# Mutating a minibinder against a Dabb family protein

The target is a Dabb family protein from a Chloroflexaceae bacterium, possibly a single domain of it.

Target sequence: MIRHMVLFRRHPDASDHQIAALLAMLRKLPETIPEIRSFEVANDEVGSDRSATFGLLSHFDDMAALRRYQEHPDHQAVVAHIRVLTEWSRTWDYTVETSESSETCDA

Starting binder: NDEDDLEILILELFGYAYSKKGSPEEVAKEAAARLKKIKRIDDKQKERVKRLKERLKSVAGSFGGSAEVLFAVIDEVLQ

Computed backbone of the complex, before any changes:
Amino acid sequence: MIRHMVLFRRHPDASDHQIAALLAMLRKLPETIPEIRSFEVANDEVGSDRSATFGLLSHFDDMAALRRYQEHPDHQAVVAHIRVLTEWSRTWDYTVETSESSETCDA
Amino acid sequence: NDEDDLEILILELFGYAYSKKGSPEEVAKEAAARLKKIKRIDDKQKERVKRLKERLKSVAGSFGGSAEVLFAVIDEVLQ
Repeated sequence: MIRHMVLFRRHPDASDHQIAALLAMLRKLPETIPEIRSFEVANDEVGSDRSATFGLLSHFDDMAALRRYQEHPDHQAVVAHIRVLTEWSRTWDYTVETSESSETCDA
Repeated sequence: NDEDDLEILILELFGYAYSKKGSPEEVAKEAAARLKKIKRIDDKQKERVKRLKERLKSVAGSFGGSAEVLFAVIDEVLQ
């Protein structure tokens, strides 16, 4: 299973309403993109000078599923909004084990 | 009654153009139908739309004709 994490910093010119609309668009992606196993979008609650503004945590079966998600037209439309409404974004993608896999670990 | 309804509409049309869901002709038709219904914008809204357009142009980069068509329709709204 692949965990896909993204942190975003809002652009100085983005309004609260524009950011809320972007978050709503992100939250709708699971409705149309079957590769998404789980998808959580949340605002940062600390608000320090090192903080992002919001982020997502998601899971996919494998790297091929992640790639199909990223190439999906509905995702591409959201990317256009992200590029305009965020100052920066950073991704972190890595493999996670299922709970069943953890039981097979050697002593 | 939200003050940035026009900007959200422009962003929706930009996403449509960027996703390649429509040809340049289809983008132009959708933009004309939706943006030209805006009867009146004040000077504050015009300035915000101009700033948004410049940001869109910097982001659009190389994805070409659909974005250029949208920018032309935005320019007509700004007159």

All structures and binding effects here were computed, with nothing measured experimentally.

## 1. Asp2Ser, Tyr18Phe, Arg48Phe

Per the calculations, Asp2Ser, Tyr18Phe and Arg48Phe appeared to compromise binding severely. The mutant had no reliable placement, so the starting binder remained the parent. Tyr18, on the binder's first helix, had rested against target Gln76 and Ala80 and hydrogen-bonded to target Arg83. Phenylalanine lacks its hydroxyl, a plausible cost, since binder Asp2 and Arg48 had contributed little contact.

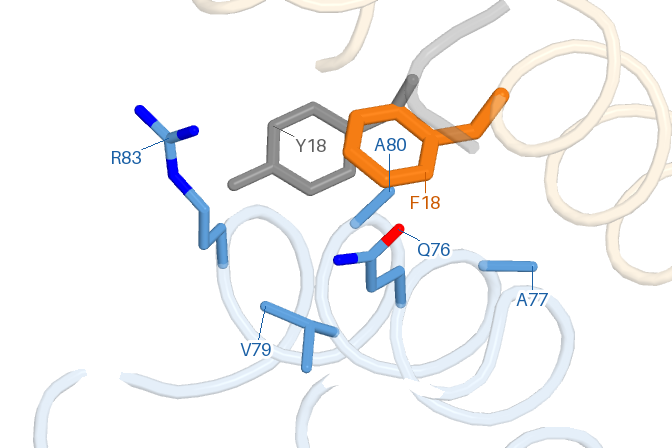
Tyr18Phe near target Gln76, Ala80 and Arg83, with the old side chain gray, the new one orange and target residues blue. The close-ups each come from a single predicted structure, whose polar contacts are dashed; only those that persist from model to model count as bonds in the text.

## 2. Lys21Arg, Arg51Lys, Arg55Glu

The modeling suggested that Lys21Arg, Arg51Lys and Arg55Glu greatly loosened binding. Binder Lys21, in a loop, and Arg51, on the third helix, had formed salt bridges with target Asp74 and Asp13, respectively. Both replacements stayed positive. Arg55Glu, however, reversed the charge of a binder residue that hydrogen-bonded to the backbone of target Arg83, making it the likeliest reason no clear complex emerged.

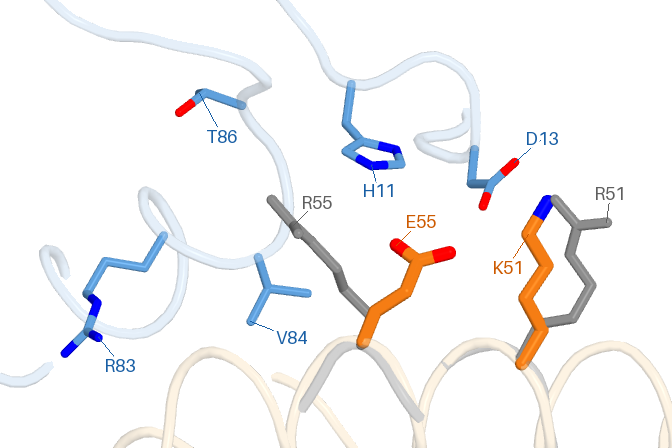
Arg55Glu and Arg51Lys, overlaid on the parent's pose, near target Asp13, Arg83 and Val84.

## 3. Arg48Lys, Arg55Tyr

Predicted binding deteriorated sharply after Arg48Lys and Arg55Tyr, and the binder's position became uncertain. Its Arg48 had only grazed target Gln18, whereas its Arg55 had lain against target Val84 while bonding to the neighboring backbone. A rigid tyrosine ring probably could not copy arginine's combination of flexible stem and hydrogen-bonding tip.

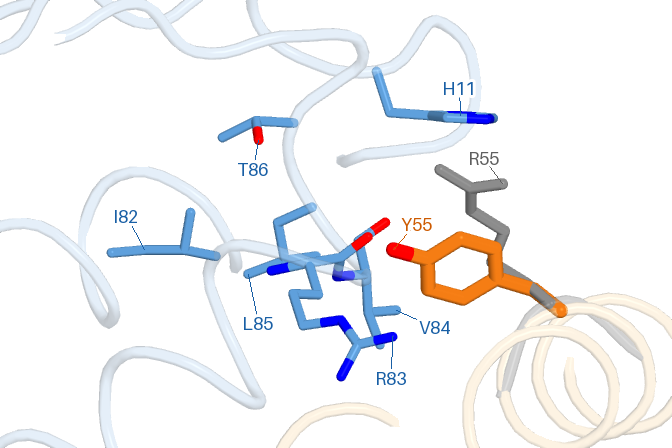
Arg55Tyr, overlaid on the parent's pose, near target His11, Arg83 and Val84.

## 4. Leu11Met, Arg51Trp

Leu11Met and Arg51Trp appeared to weaken binding in the model, which found no dependable arrangement. Binder Leu11 had nestled against target Val84 and Leu85. Methionine kept the hydrophobic character with a different shape, while tryptophan removed the charge that paired with target Asp13. Either could have mattered.

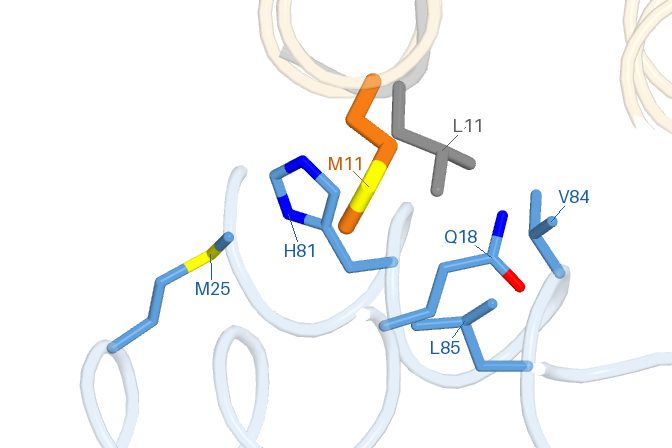
Leu11Met near target His81, Val84 and Leu85.

## 5. Asp5Asn, Glu7Val, Lys21Glu

The prediction suggested that Asp5Asn, Glu7Val and Lys21Glu left binding much looser than the parent's, with no settled pose. Binder Asp5 had merely brushed target His17, but Glu7 had made a hydrogen bond to target Gln18 that valine's side chain cannot form. Lys21Glu may have added repulsion by facing target Asp74 with another acid.

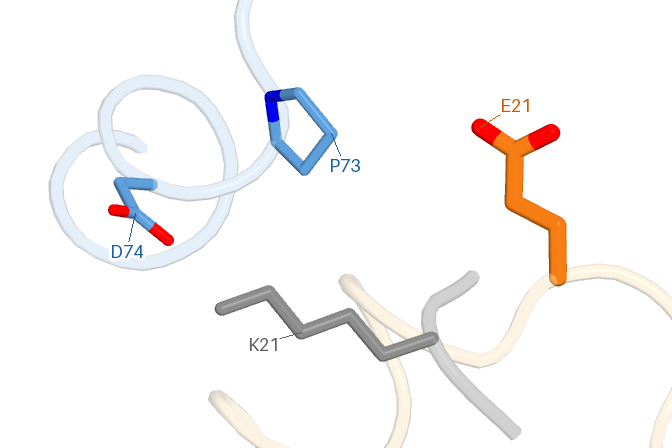
Lys21Glu, overlaid on the parent's pose, near target Pro73 and Asp74.

## 6. Glu7Arg, Ile8Met, Leu56Ala

Computed binding fell steeply after Glu7Arg, Ile8Met and Leu56Ala. Binder Glu7 and Ile8 had both met target Gln18, and Ile8 also touched target His17. On the binder's third helix, Leu56 had covered target Val84, which alanine was probably too short to do. Without a trustworthy complex, these effects could not be separated.

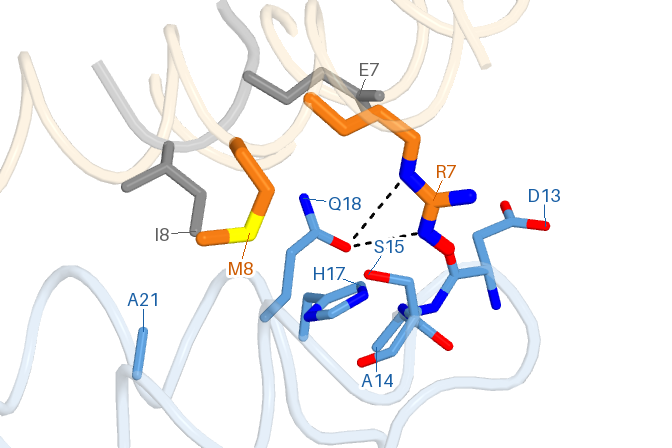
Glu7Arg and Ile8Met near target His17, Gln18 and Ala21.

## 7. Ile8Val, Phe14Tyr, Tyr18Trp

By the calculations, Ile8Val, Phe14Tyr and Tyr18Trp appeared to damage binding badly, leaving the docking unresolved. Binder Phe14 and Tyr18 had both leaned on target Ala80. Adding a hydroxyl to one and enlarging the other may have crowded that small residue, while valine offered less surface to target His17 and Gln18.

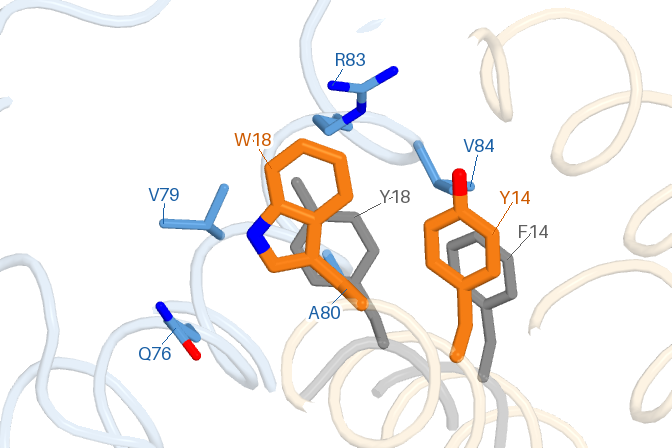
Tyr18Trp and Phe14Tyr near target Gln76, Ala80 and Arg83.

## 8. Asp4Asn, Leu11Phe

The modeling suggested that Asp4Asn and Leu11Phe loosened binding considerably, and it gave no convincing pose. Binder Asp4 had hydrogen-bonded to target Ser15, which asparagine could in principle still do. The bulky phenylalanine may have fitted poorly where leucine had met target Val84 and Leu85.

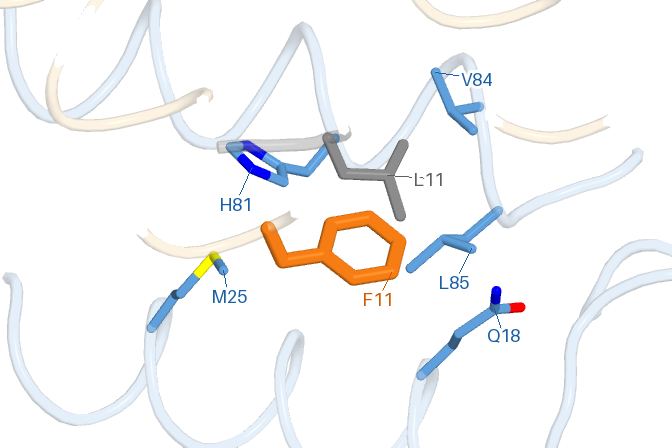
Leu11Phe near target His81, Val84 and Leu85.

## 9. Ala17Ile, Ser19Ala, Lys37Gly

Predicted binding improved greatly after Ala17Ile, Ser19Ala and Lys37Gly, and this mutant became the parent. Binder Ala19 touched target Pro73, Gln76 and Ala77, just as serine had, while binder positions 17 and 37 still made no lasting contact. Elsewhere, binder Arg51 gained packing against target Asp13, and binder Val59 lost a backbone hydrogen bond to target Arg83. These shifts did not explain so large a gain.

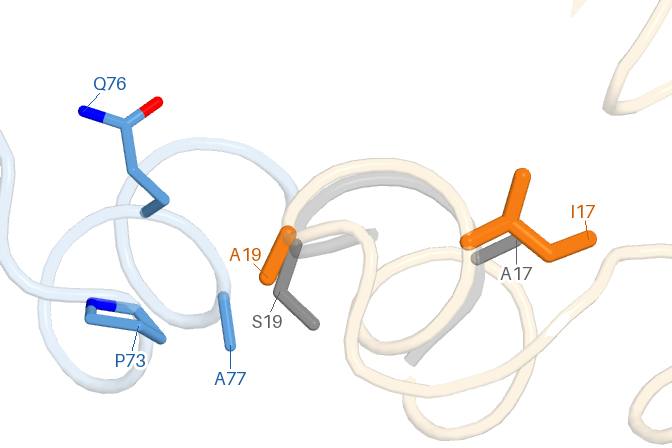
Ser19Ala and Ala17Ile, with target Pro73, Gln76 and Ala77.

## 10. Asp4Glu, Gly15Ala

Per the model, Asp4Glu and Gly15Ala appeared to boost binding, and both were carried forward. Binder Glu4 stayed against target His17 but gave up the hydrogen bond to target Ser15. The new methyl of binder Ala15 settled on target Ala77, and binder Phe14 reached target Val84.

Closer packing and alanine's preference for helices may have outweighed the losses. These included binder Leu11's backbone bond to target His81 and binder Lys21's contacts with target Pro73 and Asp74.

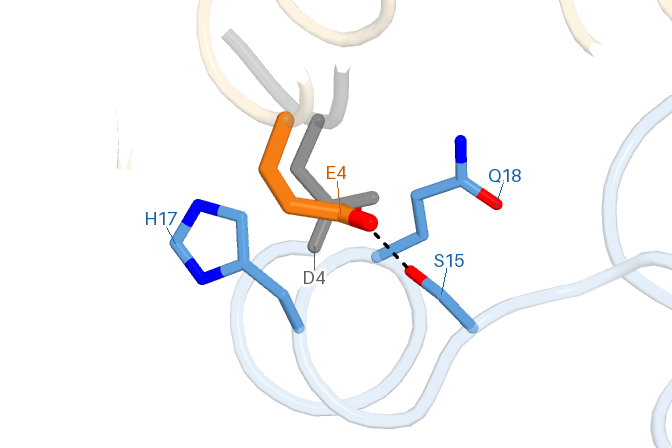
Asp4Glu near target Ser15, His17 and Gln18.

## 11. Phe14Tyr, Lys20His, Arg55Ile

The prediction suggested that Phe14Tyr, Lys20His and Arg55Ile loosened binding drastically, with no well-defined complex. Binder Lys20 had made no stable contact, but Arg55 had been hydrogen-bonding to the target backbone at Arg83 and Thr86, which isoleucine's side chain cannot do. Tyrosine also brought a polar group toward the nonpolar target Ala80 and Val84.

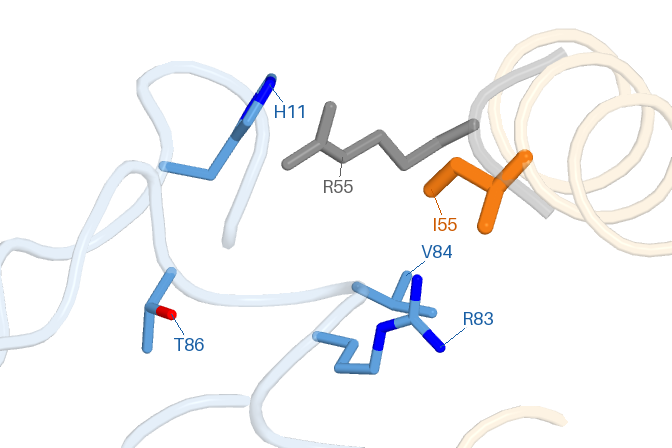
Arg55Ile, overlaid on the parent's pose, near target His11, Arg83, Val84 and Thr86.

## 12. Glu4Asp, Arg55Tyr

Modeled binding deteriorated heavily after Glu4Asp and Arg55Tyr, and the pose again became unreliable. Glu4Asp only restored a residue that had docked against target His17 in earlier parents. Suspicion therefore fell on Arg55Tyr, shared with mutant 3, which removed the arginine's hydrogen bonds to the target backbone.

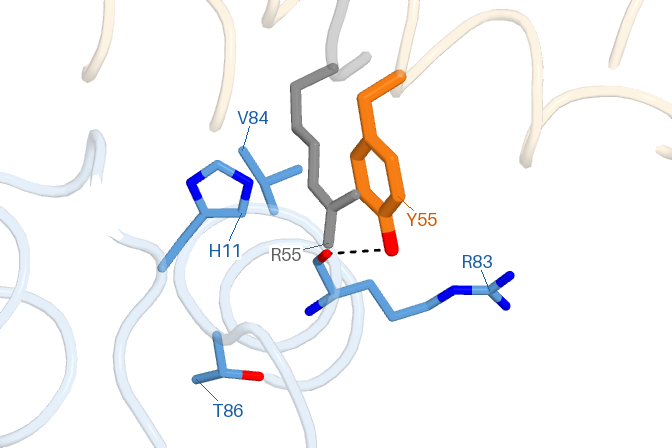
Arg55Tyr near target His11, Arg83, Val84 and Thr86.

## 13. Ile8Leu, Ala19Ser, Leu56Met

According to the calculations, Ile8Leu, Ala19Ser and Leu56Met appeared to strengthen binding, giving a new parent. Binder Leu8 kept target His17 and Gln18 and also reached target Ala21, perhaps because leucine branches farther from the backbone. Binder Ser19 and Met56 kept their predecessors' partners.

Binder Lys21 also regained target Pro73 and Asp74, while binder Arg55 traded its contacts with target Arg83 and Val84 for a salt bridge to target Asp13. No single mutation could take the credit.

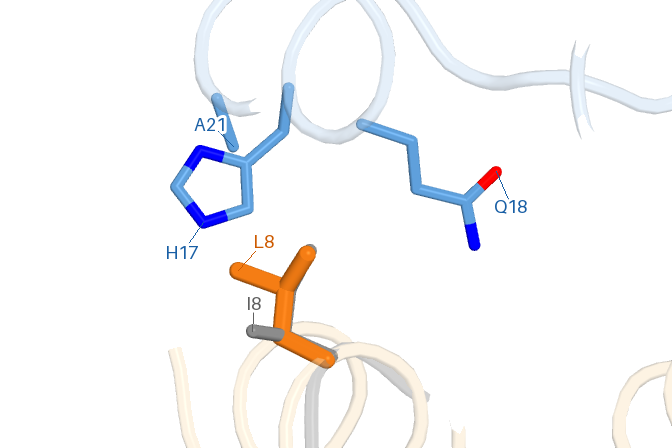
Ile8Leu near target His17, Gln18 and Ala21.

## 14. Phe14Ile, Ser19Met, Arg51Asp

The modeling suggested that Phe14Ile, Ser19Met and Arg51Asp made binding far weaker, and it could not place the binder with confidence. Isoleucine removed the ring lying on target Ala80 and Val84. Methionine may have been too long beside target Gln76 and Ala77, where serine and alanine had both fitted. Aspartate put a like charge opposite target Asp13.

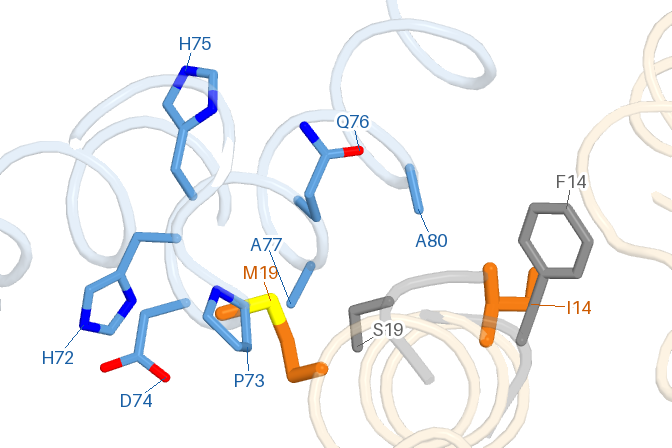
Ser19Met and Phe14Ile, overlaid on the parent's pose, near target Gln76, Ala77 and Ala80.

## 15. Glu4Val, Leu52Gln, Arg55Leu

Predicted binding dropped markedly after Glu4Val, Leu52Gln and Arg55Leu, leaving no credible pose. Binder Glu4 had touched target His17, and binder Leu52 had skimmed target Val84. Leucine at binder position 55 could replace neither the salt bridge to target Asp13 nor the hydrogen bond to target Val84's backbone, probably the more serious losses.

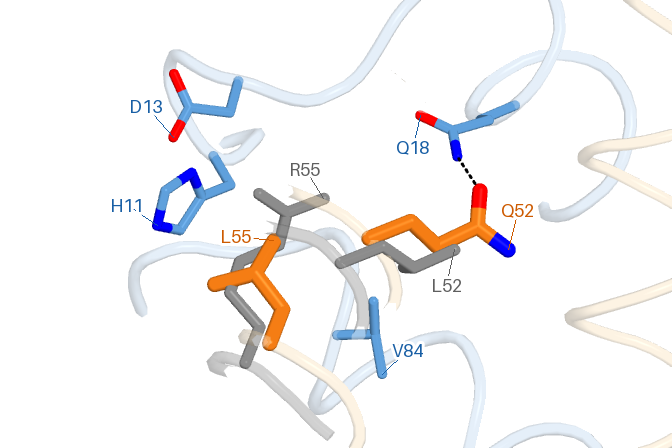
Arg55Leu and Leu52Gln near target His11, Asp13 and Val84.

## 16. Leu8His, Phe14Leu, Tyr18Asp

In the model, Leu8His, Phe14Leu and Tyr18Asp appeared to undermine binding severely, and no firm arrangement was found. Both binder rings over target Ala80 were gone, and a polar histidine replaced the leucine beside target Ala21. Aspartate might attract target Arg83, but it probably could not substitute for tyrosine's broad contact with target Val79 and Ala80.

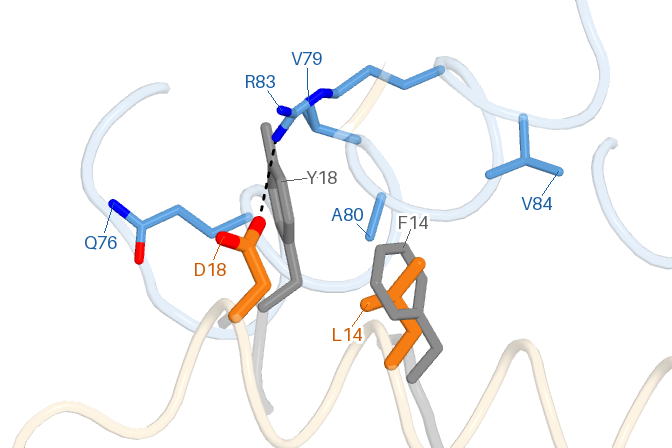
Tyr18Asp and Phe14Leu near target Val79, Ala80, Arg83 and Val84.

## 17. Asp2Ser, Glu12Asn, Ser19Ala

The modeled complex suggested that Asp2Ser, Glu12Asn and Ser19Ala tightened binding, and this mutant became the parent. Binder Glu12 had hardly reached target His81, whereas the shorter, neutral asparagine hydrogen-bonded to it, a plausible source of the gain. Binder Ser2 made no steady contact, and Ala19 kept serine's partners.

Binder Tyr18 also picked up target Gln76. Binder Arg55 returned to target Arg83 and Val84, giving up its salt bridge to target Asp13.

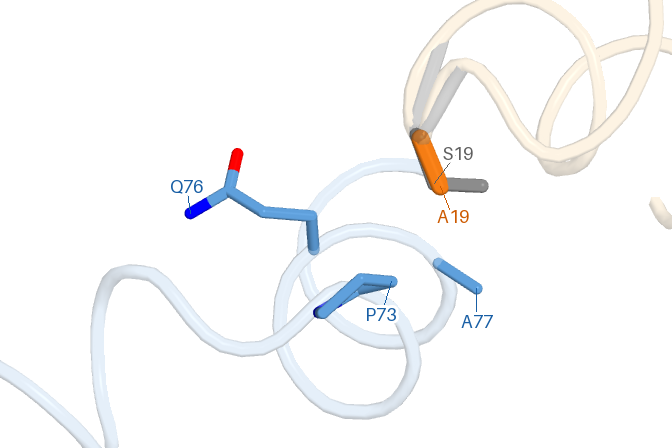
Ser19Ala near target Pro73, Gln76 and Ala77.

## 18. Leu8Tyr, Phe14Met, Arg51Leu

Computed binding deteriorated after Leu8Tyr, Phe14Met and Arg51Leu, so the parent stood. Binder Tyr8 kept target Ala21 but lost His17 and Gln18, and binder Met14 kept target Val84 but lost Ala80. Binder Leu51 could form no salt bridge with target Asp13. A new hydrogen bond from binder Glu4 to target His17 apparently did not compensate.

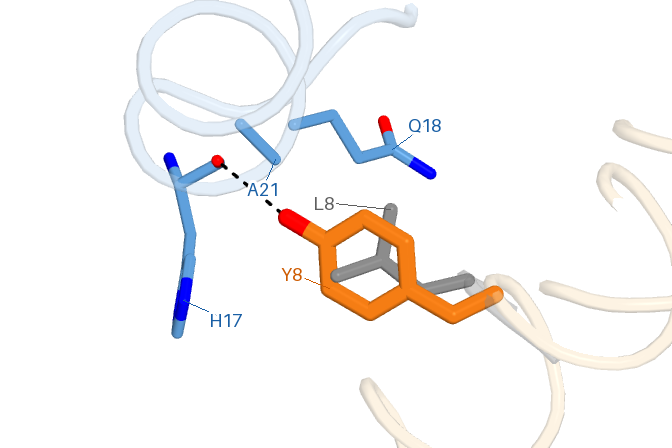
Leu8Tyr near target His17, Gln18 and Ala21.

## What the predictions favor

Mutant 17 was the best design, with a confidently modeled interface and much stronger predicted binding than the start. It carried Asp2Ser, Asp4Glu, Ile8Leu, Glu12Asn, Gly15Ala, Ala17Ile, Ser19Ala, Lys37Gly and Leu56Met.

Final binder: NSEEDLELLILNLFAYIYAKKGSPEEVAKEAAARLKGIKRIDDKQKERVKRLKERMKSVAGSFGGSAEVLFAVIDEVLQ

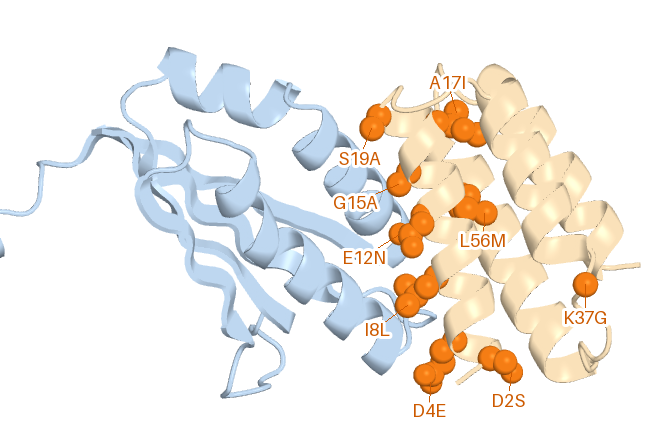
The final complex, with the target pale blue, the binder pale orange and side chains that differ from the start as orange spheres.

Mutations always came in groups, so these preferences are inferences. The predictions favored covering the target's helical patch at Ala80, Val84 and Leu85 with binder Leu11, Phe14 and Tyr18, backed by methionine or leucine at 56 and by Val59. Binder Leu8 suited target His17, Gln18 and Ala21. Near target Ala77, small binder residues fitted: alanine at 15, and alanine or serine at 19.

Around that patch, the favored pairings were binder Glu7 with target Gln18, binder Asn12 with target His81, binder Lys21 with target Asp74, and binder Arg51 with target Asp13. Binder Arg55 bonded to the target backbone around Arg83, and every mutant that replaced it was predicted to bind far more weakly.

The predictions argued against acids facing target Asp13 or Asp74, a long side chain at binder position 19, and replacing binder Leu11, Phe14, Tyr18, Arg51 or Arg55.